Designing a nanobody against an immunity protein 45 domain

Target, an immunity protein 45 domain-containing protein from Mitsuaria sp. 7: MKLIDLPGNVVQIGSIMRVPTVYTYRGDWYPEAIVDLLVFNAQGFSKESATGMIAITGYKAGLINVIFPLASKPAQQFGLSKQWLIDKWTEWVYPAGNVQDVWIRLESQVLEMPDGSVPVPID

Starting nanobody: QVQLVESGGGLVQAGGSLKVSCAASGREIIFPLMAWFRQAPGKEREFVSGIFLEGITDYADSVKGRFTISRDNTKNTVSLQMDSLKPEDTAVYYCAASPSSFDSIGDPRGYRYWGQGTQVTVSS

Here is the predicted structure of the unmutated complex.
């Protein structure tokens, strides 16, 4: 779904945003098809840090894209405020982009256990 | 308010070395991307070197092998060690920082915060 159409005000940790981008090469501007960003808990980086986003596609995959300040937190729970993110998109995330073109998926894909598998107990 | 302050510029002979440094003040903010740009009189500002939070670096071809960028994430500082300096390295060197690493490392439009610059002069 579009980020702007997400119900409620909380972007949850583990959400994946898909962002159309541009980049420069040899002085010319190019669209870089798509960059996917994972929302993660960044509180360990400083006492002013809340959530962040890490790139999971493209040549920057595995690099932290942004660490958001405490002001980005929703009032009553840990996460990323959707309204704060929309309001601060050009300041904090992507000045050349439009937040209305951002897509979001609220759940990461995980490998499913094979049929008939039994969880291994933690001893 | 975030403010970037450069230091360590000066006059040096060709073939010499110089280190410039930049510190962020005002707030504890973590910058995924920090960089050095330079501007010589009558020329456009150009990318010199950049560094990601994770320590990955990039360099303009004209300085590759002579300059080394580094950062101290605990102090939110970035430094540029400049060796084998040439007269064409003479410029005002600007520290830059971005709250995100979304834009190309060499694109000045991707940097939200800029220092006032420090003069580096290389005599022949």
């Amino acid at each position: 779904m579009k980020l702007i159409d997400l119900p409620g005000n909380v972007v949850q940790i583990g959400s994946i945003m898909r962002v159309p981008t541009v980049y420069t090469y040899r002085g010319d501007w190019y669209p870089e098809a798509i960059v996917d960003l994972l929302v993660f808990n960044a509180q360990g980086f400083s006492k002013e840090s809340a959530t962040g986003m890490i790139a999971i596609t493209g040549y920057k995959a595995g690099l932290i894209n942004v660490i958001f300040p405490l002001a980005s937190k929703p009032a009553q729970q840990f996460g990323l405020s959707k309204q704060w993110l929309i309001d601060k998109w050009t300041e904090w995330v992507y000045p050349a982009g439009n937040v209305q073109d951002v897509w979001i998926r609220l759940e990461s894909q995980v490998l499913e256990m094979p049929d008939g598998s039994v969880p291994v107990p933690i001893d | 308010q975030v403010q970037l302050v450069e230091s360590g510029g000066g006059l040096v002979q060709a073939g010499g070395s110089l280190k410039v440094s930049c510190a962020a003040s005002g707030r504890e903010i973590i910058f995924p991307l920090m960089a050095w740009f330079r501007q010589a009189p009558g020329k456009e500002r150009e990318f010199v070197s950049g560094i990601f939070l994770e320590g990955i670096t990039d360099y303009a071809d004209s300085v590759k092998g002579r300059f080394t960028i580094s950062r101290d994430n605990t102090k939110n500082t970035v430094s540029l060690q400049m060796d084998s300096l040439k007269p064409e390295d003479t410029a005002v060197y600007y520290c830059a920082a971005s709250p995100s690493s979304f834009d190309s490392i060499g694109d000045p439009r991707g940097y939200r915060y800029w220092g006032q610059g420090t003069q580096v002069t290389v005599s022949s």

The site combines the target's strands (including Val19, Thr21, Leu37 and Asn65 to Ile67), a helical stretch (Thr90 to Val93) and loops bearing Phe45, Glu48, Lys60, Leu63, Ile64 and Tyr94. Numbering is sequential along each chain, not by antibody convention. All structures and binding outcomes here are predicted rather than measured. Each variant is built on and compared with the working design, the best so far.

1. Binder Ile30, in CDR1, rests against target Ile67. If we introduce tyrosine in place of Ile30, should we expect the binder to improve? Prediction: No, expect a decline. The tyrosine keeps that contact, reaches target Phe45 and Ser46, and hydrogen-bonds to the Phe45 backbone, but binder Phe102 loses target Val93. The larger ring may disturb the fit elsewhere, so Ile30 stays.

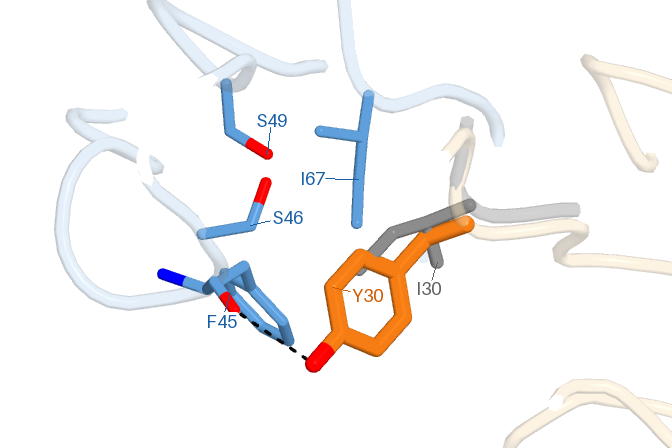
Tyrosine (orange) in place of Ile30 (gray), with target Phe45, Ser46, Ser49 and Ile67 (blue). The close-ups each come from a single predicted structure, whose polar contacts are dashed; a bond that most other predictions lack is treated as absent in the text.

2. Binder Phe52, in CDR2, touches target Lys60 and Leu63. What is the expected effect on binding of tyrosine in place of Phe52? Prediction: Positive. The ring now touches only Leu63, so the contacts do not explain the gain, though a hydroxyl may suit a partly exposed position. Tyr52 joins the working design.

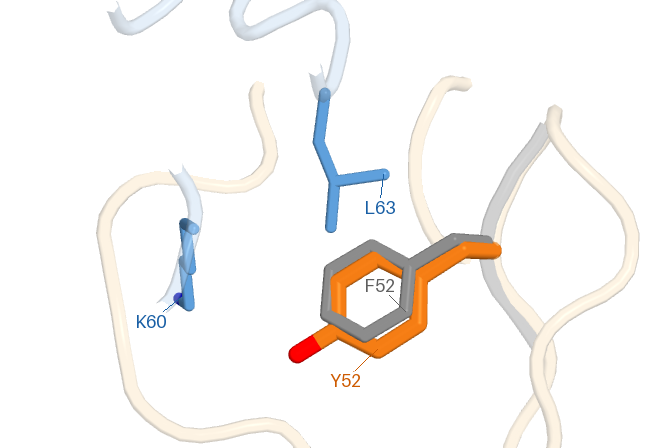
Tyrosine in place of Phe52, with target Lys60 and Leu63.

3. Binder Asp103, in CDR3, hydrogen-bonds through its backbone to target Lys60. Is glycine in place of Asp103 a gain or a loss for binding? Prediction: Seemingly neither; a wash. Glycine keeps the bond, suggesting that the acidic side chain is dispensable. Binder Ser100 gains target Val66, while binder Phe102 loses its backbone bond to Lys60. The change is set aside.

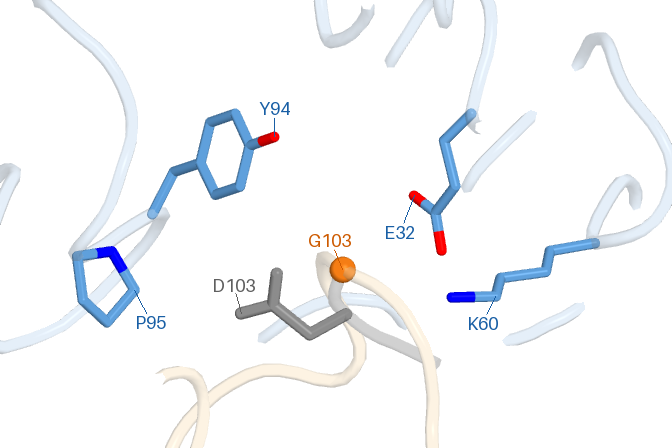
Glycine in place of Asp103, with target Glu32, Lys60, Tyr94 and Pro95.

4. Binder Pro32 (CDR1) touches target Asn65, binder Pro99 (CDR3) touches target Trp92, and binder Tyr113 (CDR3) has no lasting partner. With leucine in place of both prolines and aspartate in place of Tyr113, how does binding compare? Prediction: It binds worse than the working design. Leu99 adds target Glu91, but Leu32 loses contact and CDR1 rearranges, with binder Ile29 and Ile30 leaving their partners. That rearrangement may be the cost, though no single change can be blamed. None is kept.

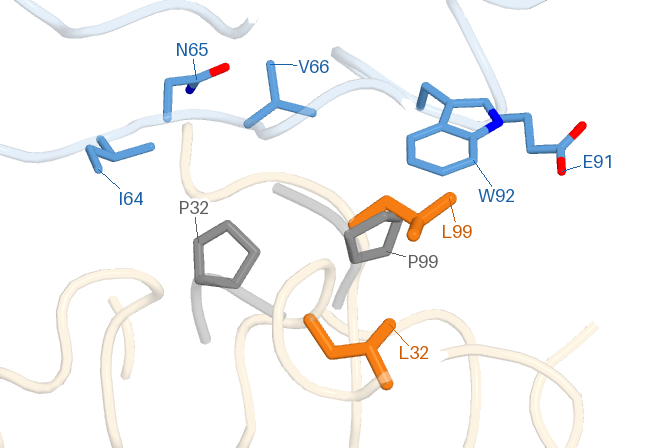
Leucine in place of Pro99 and Pro32, with target Asn65, Glu91 and Trp92.

5. Binder Ile29, in CDR1, lies against target Trp92. Should we expect improvement from tyrosine in place of Ile29? Prediction: No, a decline is expected. Tyrosine still meets Trp92, but binder Ile30 loses target Ile67, despite new contacts elsewhere in CDR1. The added bulk probably nudges the loop. Ile29 stays.

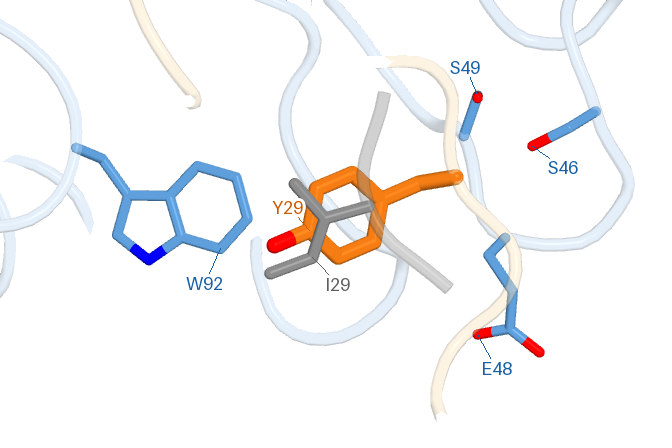
Tyrosine in place of Ile29, with target Ser46, Glu48, Ser49 and Trp92.

6. Binder Ile30 and Tyr52 touch target Ile67 and Leu63 respectively, while binder Phe102 (CDR3) occupies a largely hydrophobic target patch: Val19, Thr21, Val35, Leu37, Asn65, Val93 and Tyr94. What is the effect of valine in place of Ile30, arginine in place of Tyr52 and methionine in place of Phe102? Prediction: Neutral. Val30 adds target Phe45, Arg52 adds a hydrogen bond to the target's Ile64 backbone, and Met102 retains only Thr21 and Tyr94 of the patch. Gains and losses may cancel. The working design stands.

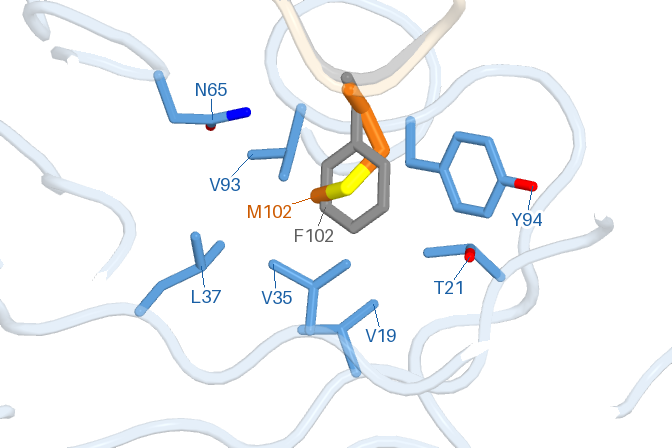
Methionine in place of Phe102, with target Val19, Thr21, Leu37 and Tyr94.

7. In the binder's CDR3, Phe102 occupies that patch, Asp103 bonds to target Lys60, and Arg109 hydrogen-bonds to target Thr24. Do leucine in place of Phe102, glycine in place of Asp103 and lysine in place of Arg109 bring a gain or a loss? Prediction: Seemingly neither. Leu102 holds target Val19, Thr21, Val35 and Tyr94, Gly103 keeps its bond, and Lys109 only grazes target Pro95. The patch appears to tolerate a nonaromatic hydrophobic residue. Nothing is carried forward.

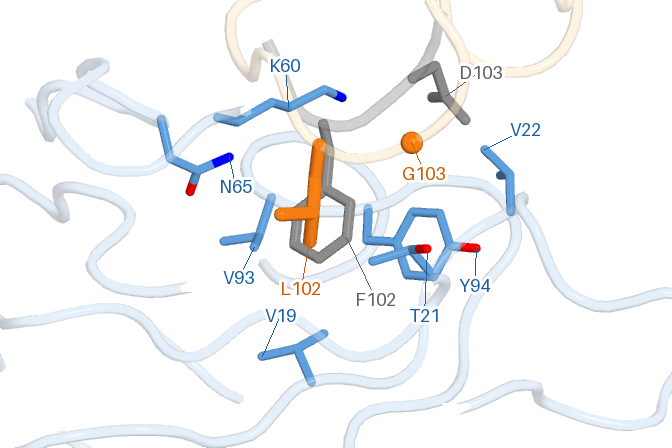
Leucine in place of Phe102 and glycine in place of Asp103, with target Val19, Lys60 and Tyr94.

8. Binder Pro32 touches target Asn65. In CDR3, Ser100 touches target Asn65 and Val93, bonding to the latter's backbone, and Arg112 meets target Glu91. With leucine in place of Pro32, glutamine in place of Ser100 and tyrosine in place of Arg112, how does binding compare? Prediction: It binds far worse than the working design. Leu32 disengages, Gln100 loses the hydrogen bond, and Tyr112 moves to target Pro95. CDR1 rearranges much as in variant 4, casting suspicion on the shared leucine, and glutamine may be too long for serine's bond. All are dropped.

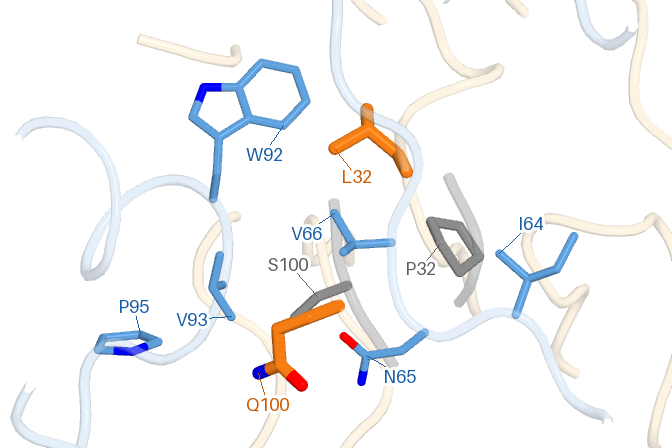
Glutamine in place of Ser100 and leucine in place of Pro32, with target Asn65 and Val93.

9. Binder Pro32, Leu53 (CDR2) and Arg112 touch target Asn65, Ile64 and Glu91 respectively. If we introduce threonine in place of Pro32, methionine in place of Leu53 and lysine in place of Arg112, should the binder improve? Prediction: No, expect a steep decline. The nanobody cannot be placed reliably on the target, so there are no contacts to explain the result. The variant is discarded.

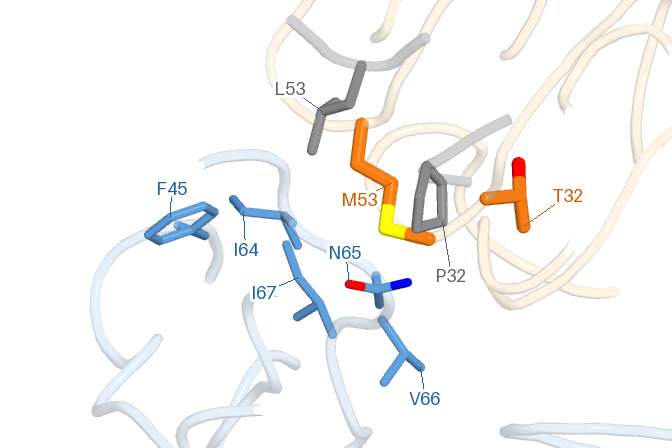
Methionine in place of Leu53 and threonine in place of Pro32, with target Phe45, Ile64 and Asn65.

10. Binder Pro32, Pro99 and Asp103 meet target Asn65, Trp92 and Lys60 respectively. What is the effect of isoleucine in place of Pro32, lysine in place of Pro99 and glycine in place of Asp103? Prediction: Positive. Ile32 lies along target Ile64 to Ile67. Lys99 keeps Trp92, forms a salt bridge with target Glu91 and hydrogen-bonds to its backbone, while Gly103 keeps Lys60. Since glycine alone is neutral in variant 3, the gain probably comes from broader packing, charge pairing or both. All three changes enter the working design.

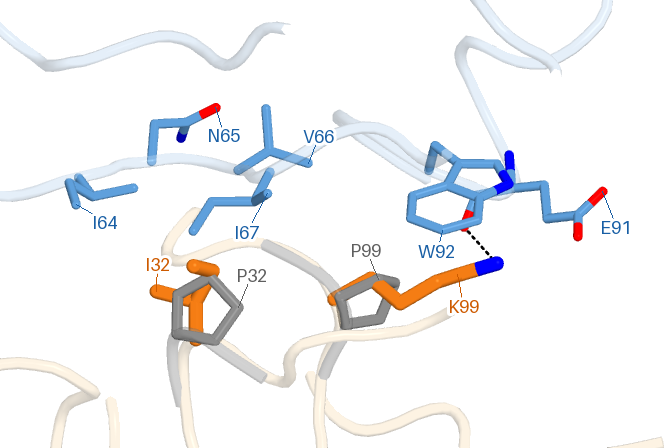
Lysine in place of Pro99 and isoleucine in place of Pro32, with target Ile64 to Ile67, Glu91 and Trp92.

11. Binder Glu28 (CDR1) grazes target Glu48, while in CDR3 Phe102 covers the hydrophobic patch and Ser104 has no lasting partner. Are aspartate in place of Glu28, methionine in place of Phe102 and aspartate in place of Ser104 a gain or a loss? Prediction: Seemingly a wash. Met102 holds target Leu37, Val93 and Tyr94. Asp28 only brushes Glu48, and Asp104 skims target Tyr23, Tyr59 and Lys60, perhaps too lightly to matter. The working design is unchanged.

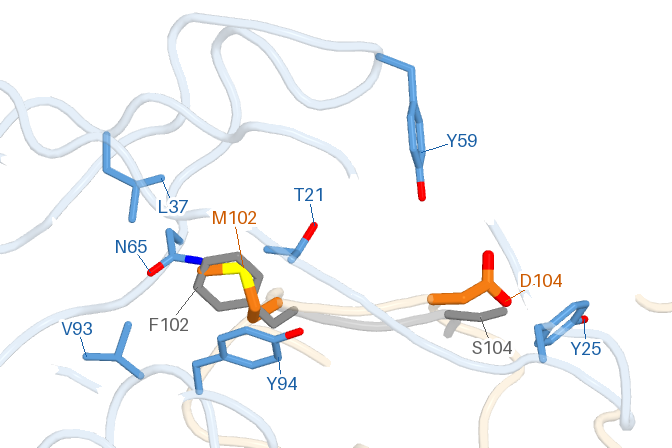
Methionine in place of Phe102 and aspartate in place of Ser104, with target Leu37, Tyr59 and Tyr94.

12. Binder Ser100 bonds to the target's Val93 backbone, its neighbour Ser101 bonds to target Lys60 and Asn65, and Phe102 covers the patch. With histidine in place of Ser100, aspartate in place of Ser101 and leucine in place of Phe102, how does binding compare? Prediction: It binds worse than the working design. Those bonds survive and His100 adds target Trp92 and Pro95, but Leu102 covers less of the patch and binder Lys99 loses its bond to the target's Glu91 backbone. Crowding or a partly buried Asp101 charge may contribute. None is kept.

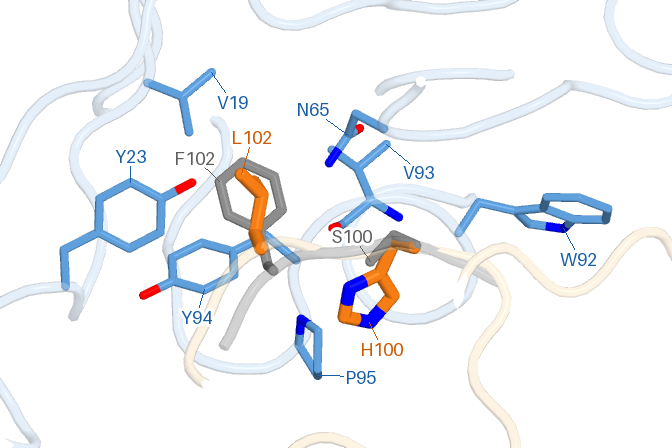
Leucine in place of Phe102 and histidine in place of Ser100, with target Asn65 and Trp92 to Pro95.

13. Binder Ile30 touches target Phe45 and Ile67, Ile32 lines target Ile64 to Ile67, Ile56 (CDR2) touches target Leu63, and Arg112 meets target Pro95 and the Thr90 backbone. Should we expect improvement from glutamine in place of Ile30, tryptophan in place of both Ile32 and Ile56, and valine in place of Arg112? Prediction: No, expect a large decline. The binder shifts, and Gln30 and Trp32 lose contact. Trp56 keeps Leu63, while Val112 touches target Glu91 and Pro95 without the Thr90 hydrogen bond. Polarity and bulk in CDR1 plausibly spoil its hydrophobic fit. All are dropped.

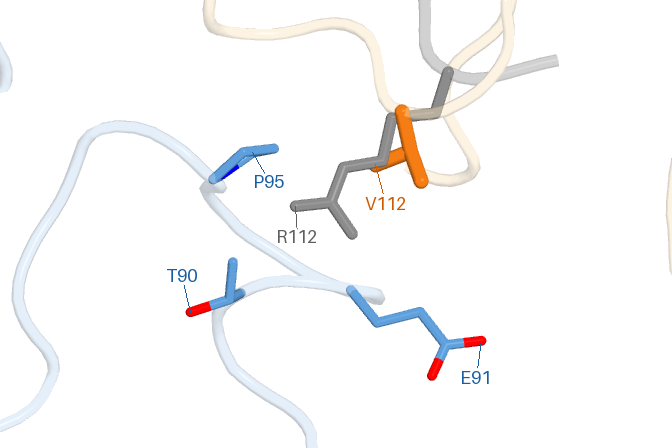
Valine in place of Arg112, with target Thr90, Glu91 and Pro95.

14. Binder Pro108, in CDR3, makes no persistent contact with the target. What is the effect of glutamate in place of Pro108? Prediction: Neutral. Glutamate finds no partner either, presumably because the position lies outside the interface. Pro108 stays.

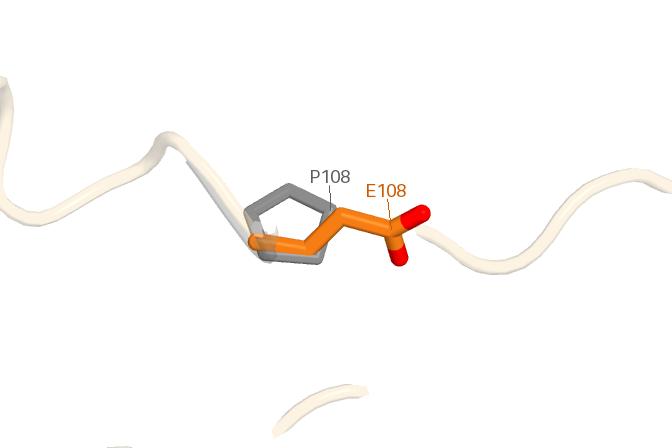
Glutamate in place of Pro108, with no target residue near enough to draw.

15. In CDR2, Leu53 touches target Phe45, and Glu54 meets target Leu63 and the Ile64 backbone. In CDR3, Lys99 pairs with target Glu91 and Phe102 covers the patch. Do glutamine in place of both Leu53 and Glu54, threonine in place of Lys99 and glutamate in place of Phe102 bring a gain or a loss? Prediction: Seemingly a loss. Gln53 makes only glancing contact, Gln54 keeps its partners, and Thr99 bonds to the target backbone but forfeits the salt bridge. Glu102 bonds to target Asn65 and touches Tyr94, abandoning most of a patch that probably disfavors charge. The variant is discarded.

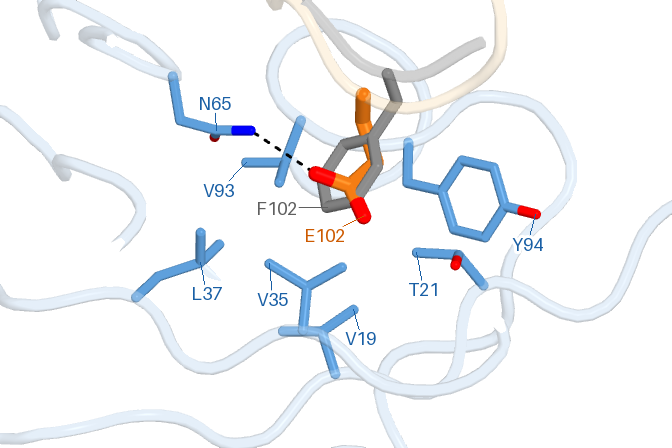
Glutamate in place of Phe102, with target Val19, Leu37, Asn65 and Tyr94.

16. Binder Asp107, in CDR3, just brushes target Thr24. With isoleucine in place of Asp107, how does binding compare? Prediction: It binds comparably to the working design. Isoleucine makes the same faint contact, suggesting that side-chain chemistry matters little at this rim. Asp107 stays.

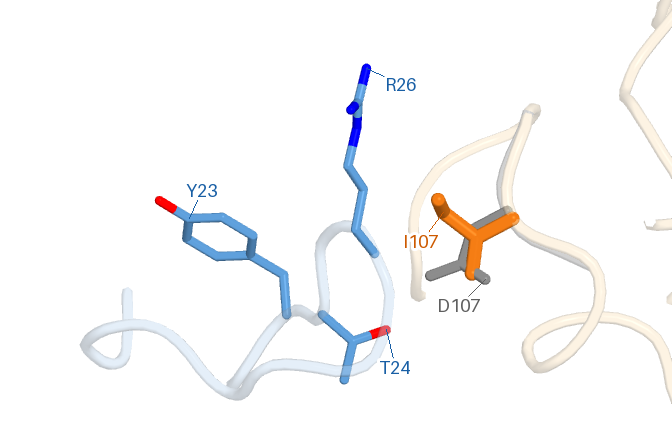
Isoleucine in place of Asp107, with target Tyr23, Thr24 and Arg26.

17. In CDR1, Glu28 grazes target Glu48 and Ile30 touches target Phe45 and Ile67. In CDR3, Ser98 has no lasting partner and Phe102 covers the patch. What is the effect of aspartate in place of Glu28, valine in place of Ile30, alanine in place of Ser98 and methionine in place of Phe102? Prediction: Positive. Met102 reaches target Val19, Thr21, Leu37, Val93 and Tyr94, Val30 keeps only Ile67, Ala98 has no steady partner, and Asp28 sits against the like-charged Glu48. These contacts do not explain the gain, and no change can be credited alone. All four are kept.

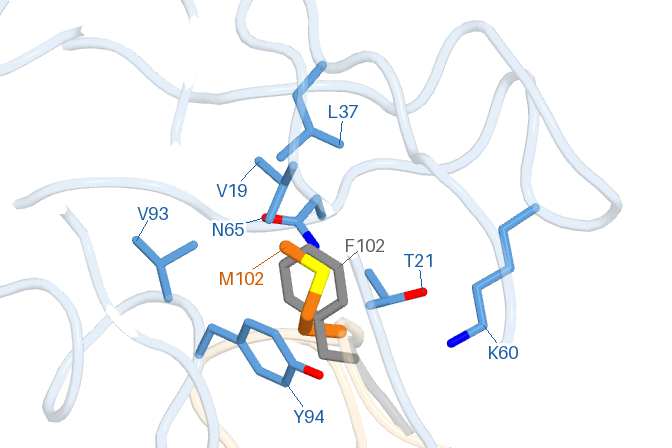
Methionine in place of Phe102, with target Val19, Thr21, Leu37, Val93 and Tyr94.

The best design combines the changes from variants 2, 10 and 17. Its interface is confidently modelled, and it is predicted to bind far better than the start.

Final nanobody: QVQLVESGGGLVQAGGSLKVSCAASGRDIVFILMAWFRQAPGKEREFVSGIYLEGITDYADSVKGRFTISRDNTKNTVSLQMDSLKPEDTAVYYCAAAKSSMGSIGDPRGYRYWGQGTQVTVSS

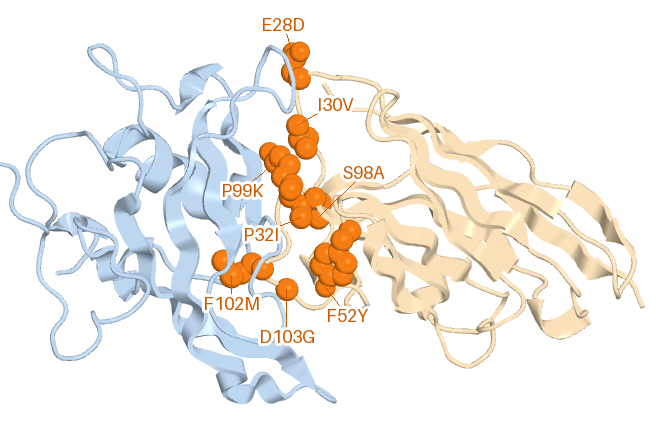
The final complex, with the target pale blue, the binder pale orange and side chains that differ from the start as orange spheres.

The predictions favor a CDR3 that places a hydrophobic side chain at position 102 against the target patch around Val19, Leu37, Val93 and Tyr94. Phenylalanine and methionine both serve, while the evidence for leucine is mixed. Beside it, they favor lysine at 99 to pair with target Glu91, and small serines at 100 and 101 for hydrogen bonds involving the backbone at target Val93 and Asn65. Binder position 103 needs only its backbone to reach target Lys60, and binder Arg112 holds the edge at target Thr90 and Pro95.

In CDR1 they favor compact, beta-branched hydrophobic residues: isoleucine at 32 along target Ile64 to Val66, and valine or isoleucine at 30 against target Ile67. In CDR2 they prefer tyrosine to phenylalanine at 52, which joins Glu54 and Ile56 around target Leu63, with Leu53 on target Phe45.

They argue against tyrosine at binder positions 29 and 30. Less certainly, because these changes come in groups, they disfavor leucine, threonine or tryptophan at 32, larger residues at 100, and acids at 101 or 102. The changes tried at 107 and 108 make no meaningful predicted difference.